Biochemist: The target is a bacterial DUF4242 domain-containing protein.

Target sequence: MKVFMADRNLPGITMDQLAGAQQAAIQKSQDSTEQGRPVKYLRSMYVPGDDRCMCLFEAESPDDVRRVNDEAGIPYERVVEAHDLAPRS

Starting nanobody: QLQLVETGGGLVKPGGSLRLSCVVSGFSIFDLGLAWVRQAPGKELEWVSSIYAIVGLTYYEDSVKGRFTISTDNAKNTLYLQMSSLKPEDTAVYYCARELGYPRDANVDHWGQGTQVTVSS

Co-folded model of the target and the binder:
């Protein structure tokens, strides 16, 4: 599976609302997987100065990620392939 | 059966107020993004406002910001648009829509039939 980034502006969102959005994304990712379209929520980066949230998912296609986010009721400006670069330990 | 039904349009004078309603059936308004989109005579469709109830966010087109308020009543499965300080350029058919993606640039997968708003002296 590939990694995709859902990139969005969430003006005025609070940390409690972000937590709710995260739980919705997790639940809809699990639902998608159970229906035979594997999606796994990985993590998000939220930048308060910009109201920008960048969410990483593992999936087979970006359309599966778009569907999960649409069903979770979370807007996104784009869904693009990304590489999650972690430092080596 | 999925339906979106708008009501509350009418004739109003400049500076007046009007509240549009959209009753939704076949899905919960709490689960998806909803929008108001309008079309003035001879013009293209223009996005007005969107609400994403799960995340608690609202979005507005610049020309209506501060004058229009989008809201929902989950118990009635109803979307509202409260319009105030109405101008003649707000004259249009207003559609309730279910949208995917991001406000303004989103795909709409279901439309209501529209309600006419006329702002005139």
């Amino acid at each position: 599976m590939k990694v995709f980034m859902a990139d969005r502006n969430l003006p005025g969102i609070t940390m409690d609302q972000l937590a709710g959005a995260q739980q919705a994304a997790i639940q809809k990712s699990q639902d998608s997987t159970e229906q035979g379209r594997p999606v796994k929520y990985l993590r998000s980066m939220y930048v308060p100065g910009d109201d920008r949230c960048m969410c990483l998912f593992e999936a087979e296609s970006p359309d599966d990620v778009r569907r999960v986010n649409d069903e979770a009721g979370i807007p996104y400006e784009r869904v693009v392939e990304a590489h999650d670069l972690a430092p080596r330990s | 059966q999925l339906q979106l039904v708008e009501t509350g349009g009418g004739l109003v004078k400049p500076g007046g107020s009007l509240r549009l309603s959209c009753v939704v059936s076949g899905f919960s308004i709490f689960d998806l993004g909803l929008a108001w989109v309008r079309q003035a005579p001879g013009k293209e469709l223009e996005w007005v406002s969107s609400i994403y109830a799960i995340v608690g966010l609202t979005y507005y087109e610049d020309s209506v910001k501060g004058r229009f308020t989008i809201s929902t009543d989950n118990a009635k499965n109803t979307l509202y648009l409260q319009m105030s300080s109405l101008k003649p350029e707000d004259t249009a058919v207003y559609y309730c829509a279910r949208e995917l993606g991001y406000p303004r640039d989103a795909n709409v997968d279901h439309w209501g039939q529209g309600t006419q708003v006329t702002v005139s002296s």

All structures and binding effects discussed here are computed, not measured.

Numbering sequentially along each chain, what does the nanobody swap Y52→V in CDR2 do?

Structural biologist: It gives a large predicted loss. The tyrosine rests against target G73 and P75, whereas the variant has no reliable pose. Valine is probably too short to cover that loop.

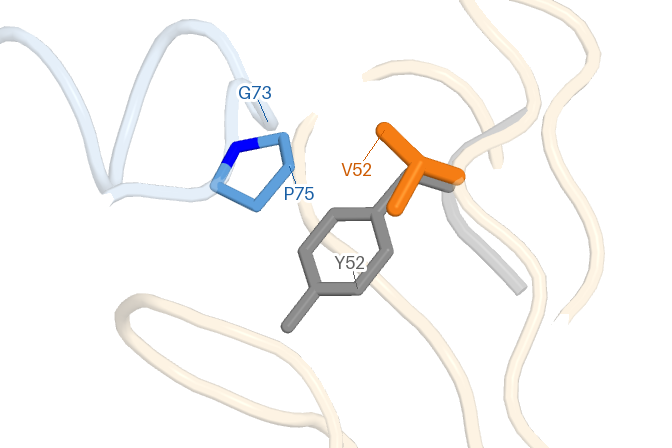
Y52→V near target G73 and P75, with the old side chain gray, the new one orange and target residues blue. Here and below, any dashes link polar atoms that lie close in one sampled model; the description keeps to bonds found in a majority of the models.

Biochemist: And V55→Y, also in CDR2?

Structural biologist: It is predicted to be harmless but no better, so the parent stays. Tyrosine keeps the contacts with target A21 and I74 and hydrogen-bonds to the A72 backbone. Backbone bonds to target Q17 and Y76 disappear, perhaps offsetting that.

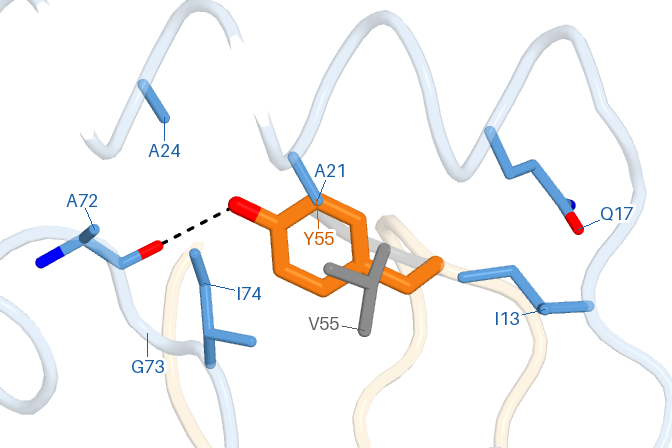
V55→Y among target I13, Q17, A21, A72 and I74.

Biochemist: What about Y102→K with D105→T in CDR3?

Structural biologist: A large predicted gain, making this the parent. Lysine gives up tyrosine's hydrogen bond to target N9 and its packing against P75 and Y76, but keeps the backbone bond to Y76 and forms a salt bridge with E77. Binder V55 shifts toward target I13 and P75. Position 105 has no steady contact either way. Charge pairing plausibly helps, though neither swap is tested alone.

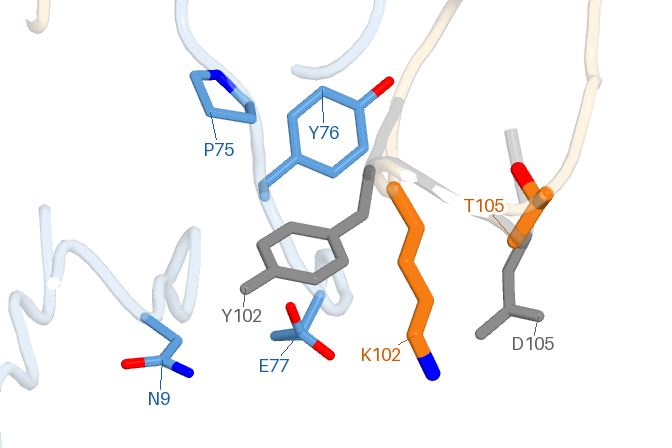
Y102→K and D105→T, with target N9, P75, Y76 and E77.

Biochemist: How does V55→L fare on that parent?

Structural biologist: It is predicted to be very harmful. Valine fits against target I13 and P75, while the leucine variant cannot be placed with confidence. Both are hydrophobic, so shape seems to matter.

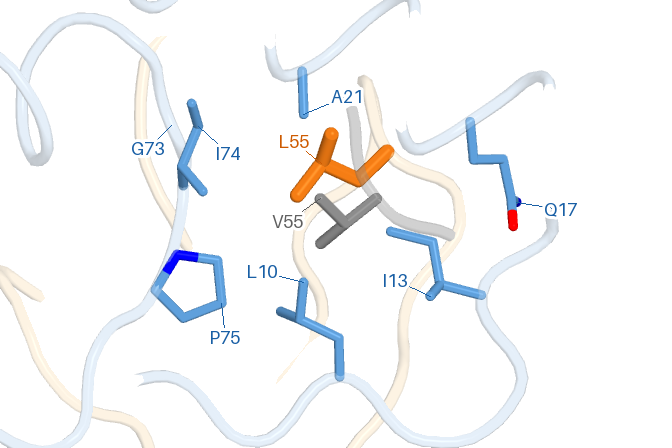
V55→L among target L10, I13, A21 and P75.

Biochemist: And L32→K in CDR1?

Structural biologist: The predicted loss is large. Leucine only grazes target G73, whereas lysine forms a salt bridge with target E71. Binder I54 also moves from target A21 to A24 and G73, so the new charge pair may come at the expense of fit elsewhere.

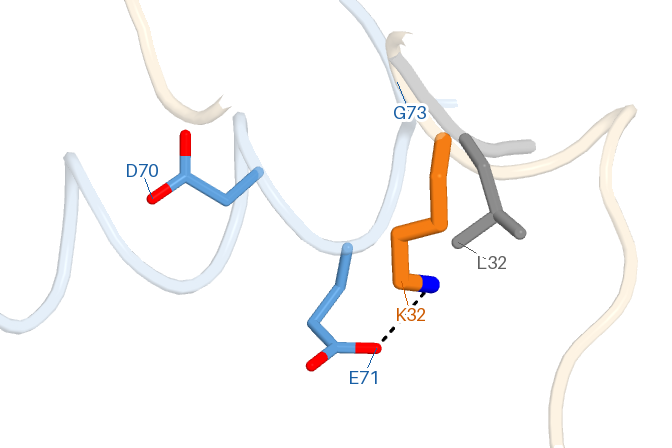
L32→K beside target D70, E71 and G73.

Biochemist: Suppose G56→Q in CDR2 accompanies K102→Y?

Structural biologist: That gives a predicted loss. Glutamine hydrogen-bonds to target Q17, which glycine hardly reaches. Tyrosine lies along target P75, Y76 and E77, without lysine's salt bridge or backbone bond. This fits a preference for lysine, but the glutamine could also be responsible.

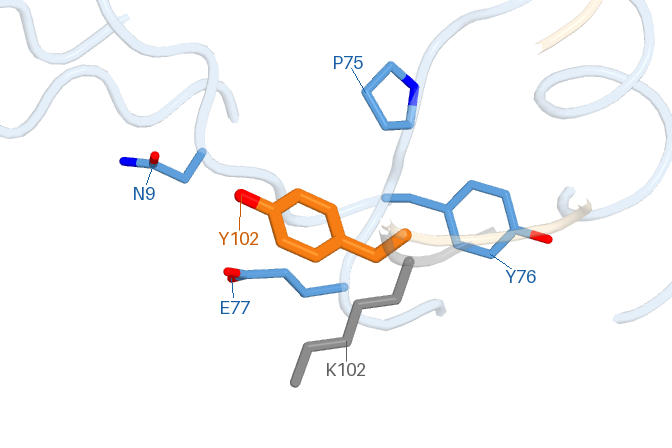
K102→Y beside target N9, P75, Y76 and E77.

Biochemist: What does G56→Y do by itself?

Structural biologist: It brings a large predicted loss. Glycine's faint contact with target Q17 gives way to an uncertain pose. This part of CDR2 may need glycine's small size or backbone freedom.

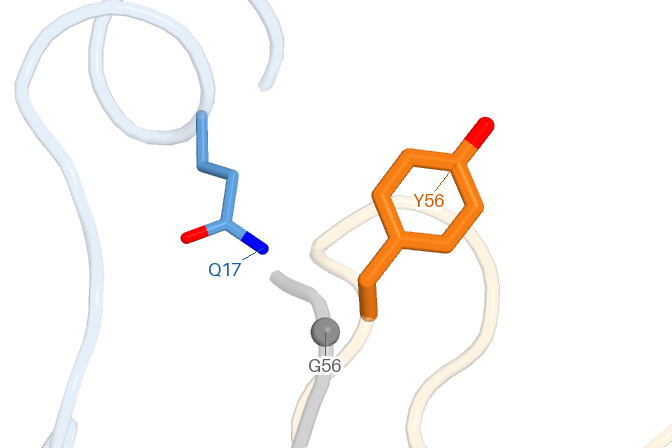
G56→Y near target Q17.

Biochemist: And Y52→T with I54→M, both in CDR2?

Structural biologist: Together they are predicted to be very harmful. In the parent, tyrosine meets target P75 and isoleucine meets target A21; the variant has no dependable placement. Losing the ring is a plausible cause, though methionine may contribute.

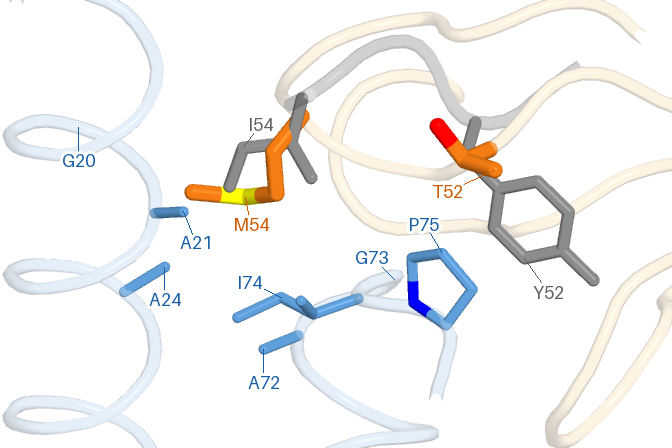
Y52→T and I54→M laid onto the parent's pose, near target G20, A21, G73 and P75.

Biochemist: What about F30→M in CDR1 with R98→K in CDR3?

Structural biologist: A predicted loss. Position 30 brushes target A72 before and after, while lysine loses arginine's light touch on target D70 and E71. Such marginal contacts explain little.

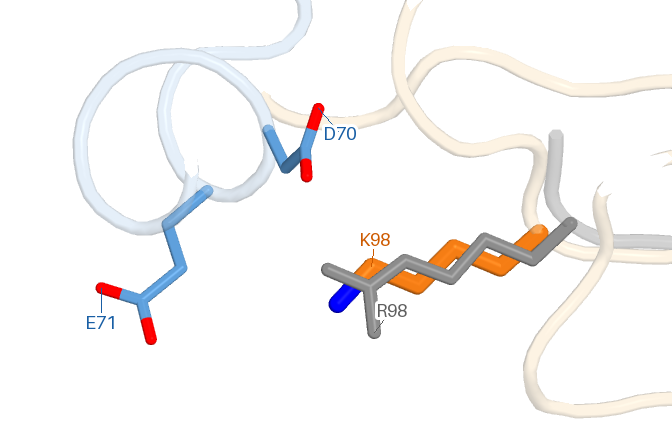
R98→K near target D70 and E71.

Biochemist: And F30→L alone?

Structural biologist: That swap carries a large predicted loss. Either side chain only skims target A72, but CDR2 rearranges: binder I54 leaves target A21, and binder V55 leaves target I13 and P75, although other contacts form. Phenylalanine may support the binding loops indirectly.

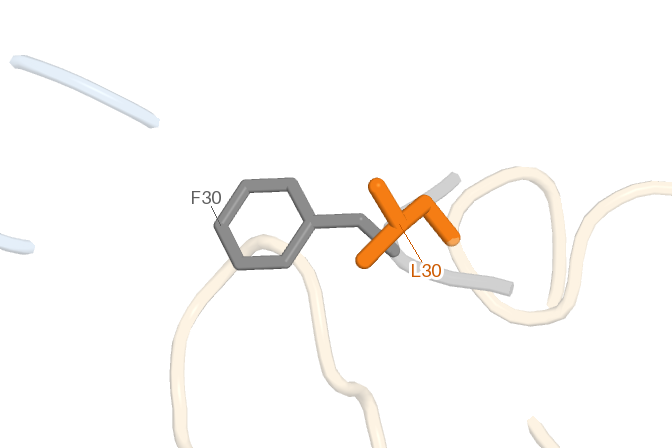
F30→L, with no target residue close enough to be drawn.

Biochemist: How about D31→S in CDR1 with Y52→K?

Structural biologist: The pair is predicted to be very harmful. Serine keeps the backbone bond to target G73, and lysine still touches target P75, but binder G101 loses its backbone bond to target Y76. A flexible chain may replace a flat ring poorly, though the two effects cannot be separated.

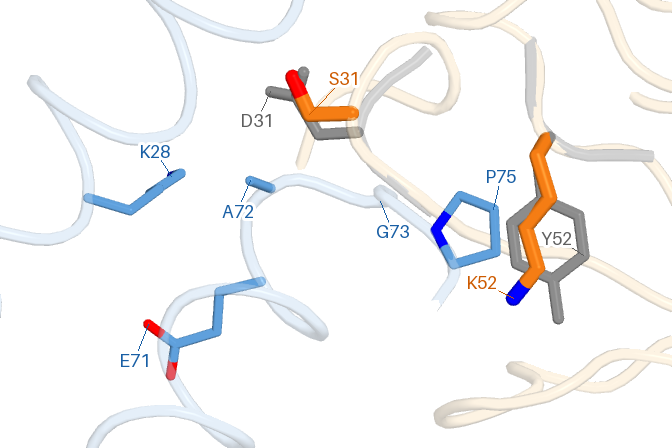
D31→S and Y52→K with target K28, E71, A72, G73 and P75.

Biochemist: What happens with S28→P in CDR1?

Structural biologist: It is predicted to be helpful and is carried forward. Neither residue touches the target steadily, so contacts don't explain it. Proline restricts the backbone and might steady the loop.

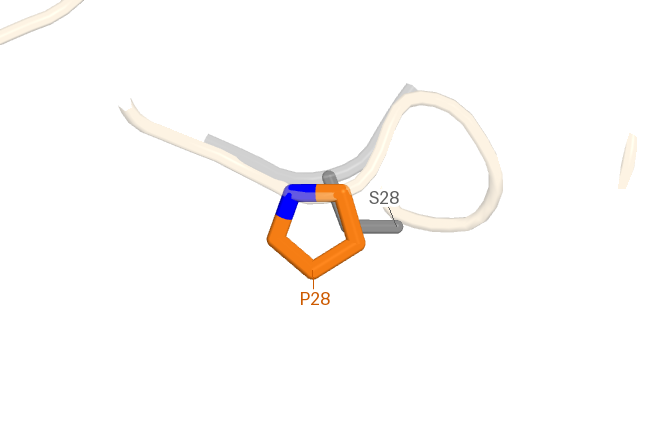
S28→P, with no target residue near enough to show.

Biochemist: And V55→I on this parent?

Structural biologist: A large predicted loss. Isoleucine keeps target I13 and P75, loses L10, and gains A21 and a backbone bond to Q17. Binder I54 slides from target A21 to A24. Even one extra carbon may disturb how CDR2 sits.

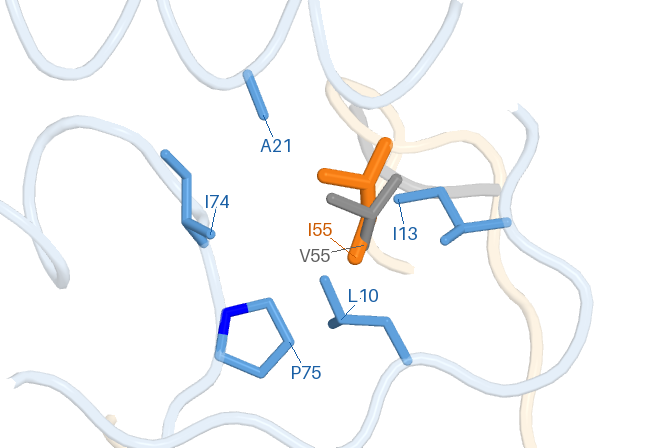
V55→I among target L10, I13, A21, I74 and P75.

Biochemist: What does Y52→N do?

Structural biologist: It is predicted to be very harmful, with no trustworthy pose. A small polar amide probably cannot reproduce the ring's broad contact with target P75.

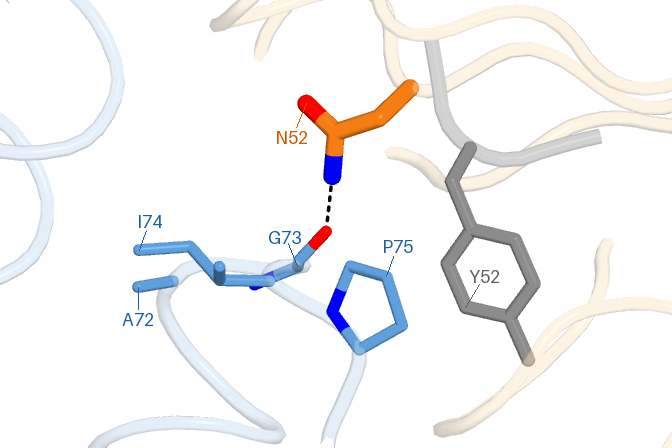
Y52→N beside target A72, G73, I74 and P75.

Biochemist: And G33→L in CDR1 with G101→F in CDR3?

Structural biologist: The predicted loss is large, and the pose is uncertain. In the parent, G33 grazes target G73, while the G101 backbone hydrogen-bonds to target D70 and Y76. Bulk at either position could block that close approach.

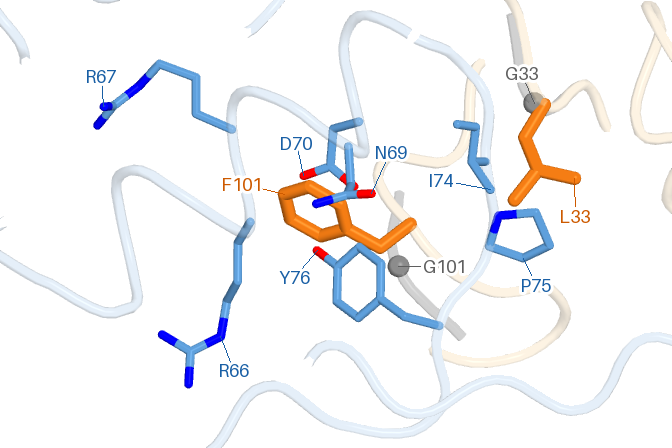
G33→L and G101→F laid onto the parent's pose, near target N69, D70, I74 and Y76.

Biochemist: What about I29→V in CDR1 with E99→K in CDR3?

Structural biologist: That is a predicted gain, and both swaps join the parent. Position 29 has no steady contact either way. Lysine just reaches target D70, where glutamate had no steady contact, and a positive charge may suit that acidic neighbour. Binder Y52 adds contacts with target G73 and I74, although binder D31, R98 and G101 lose hydrogen bonds to the target backbone. Neither swap can take sole credit.

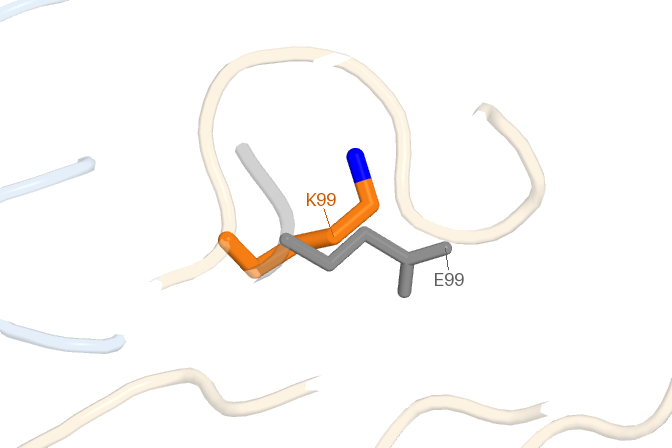
E99→K, with no target residue close enough to be drawn.

Biochemist: How does Y52→S fare with P103→Y in CDR3?

Structural biologist: The variant is predicted to be harmful. Both new residues touch target P75 and hydrogen-bond to the G73 backbone, whereas the old proline only skimmed the target. However, Y52's packing against target G73 and I74 goes, as does binder G101's bond to target Y76. The new bonds apparently don't compensate.

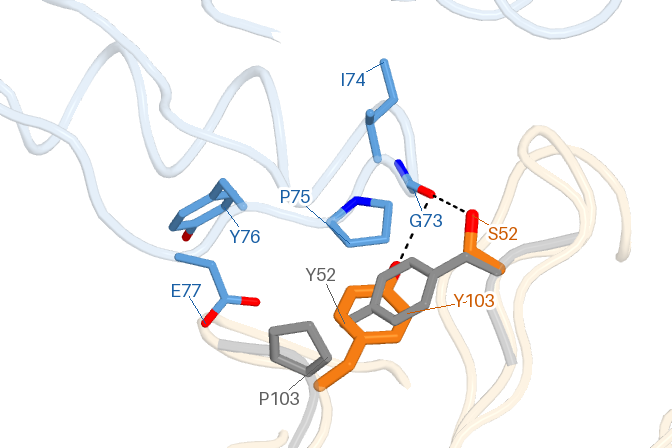
Y52→S and P103→Y along target G73, I74, P75, Y76 and E77.

Biochemist: And V55→N with A106→L in CDR3?

Structural biologist: They give a large predicted loss. Asparagine keeps target I13 but loses P75, and position 106 makes no steady contact before or after. A polar amide may suit this hydrophobic patch poorly, though leucine could act indirectly.

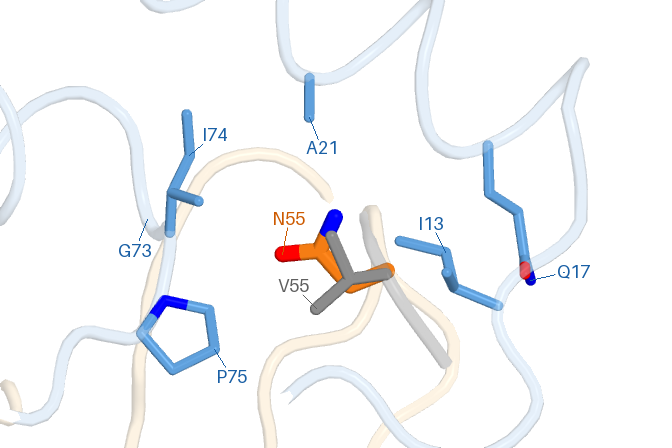
V55→N among target I13, Q17, A21 and P75.

Biochemist: What about Y52→N with K102→H?

Structural biologist: This is predicted to be very harmful. The parent's tyrosine covers target G73, I74 and P75, and its lysine lies against target E77; the variant finds no convincing pose. Y52→N alone had that effect on an earlier parent, so histidine's part is unclear.

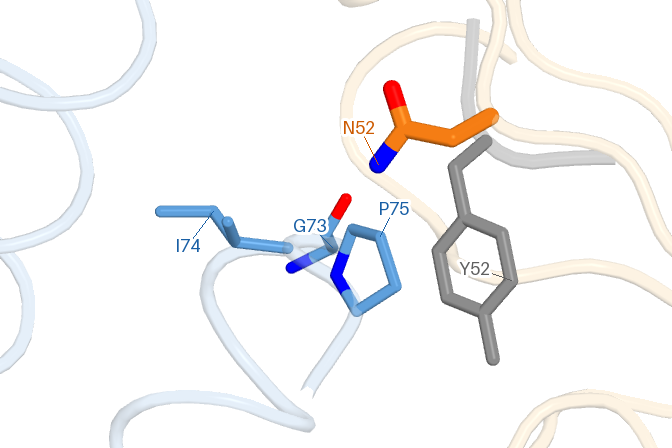
Y52→N laid onto the parent's pose, beside target G73, I74 and P75.

Biochemist: Which design comes out best overall?

Structural biologist: The one carrying S28→P, I29→V, E99→K, Y102→K and D105→T. It shows a large predicted gain over the start, with a confidently modelled interface.

Its sequence: QLQLVETGGGLVKPGGSLRLSCVVSGFPVFDLGLAWVRQAPGKELEWVSSIYAIVGLTYYEDSVKGRFTISTDNAKNTLYLQMSSLKPEDTAVYYCARKLGKPRTANVDHWGQGTQVTVSS

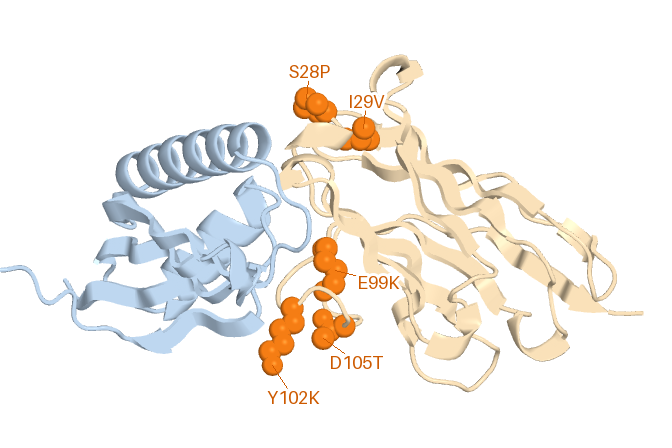
The whole final complex, with the target pale blue, the binder pale orange and side chains that differ from the start as orange spheres.

Biochemist: So what does this target want from a binder?

Structural biologist: The predictions favor a hydrophobic CDR2 face: the Y52 ring over target G73, I74 and P75, I54 against target G20 and A21, compact V55 against target I13 and P75, and L57 against target L10 and P11. In CDR3, they favor L100 beside target D70, glycine at 101 with its backbone bonded to target D70 and Y76, and lysine at 102 beside target E77, although the final model shows packing there without the salt bridge. Proline at binder position 28 is favored, as is a more positive CDR3, though that evidence comes from paired swaps.

In the binder, the predictions argue against replacing Y52 or F30, putting lysine at 32, or adding bulk at G56 and probably at G33 or G101. At 55, only tyrosine matches valine, and only the starting design tests that. An added salt bridge or hydrogen bond is not enough for a predicted gain, so weigh it against the packing it displaces.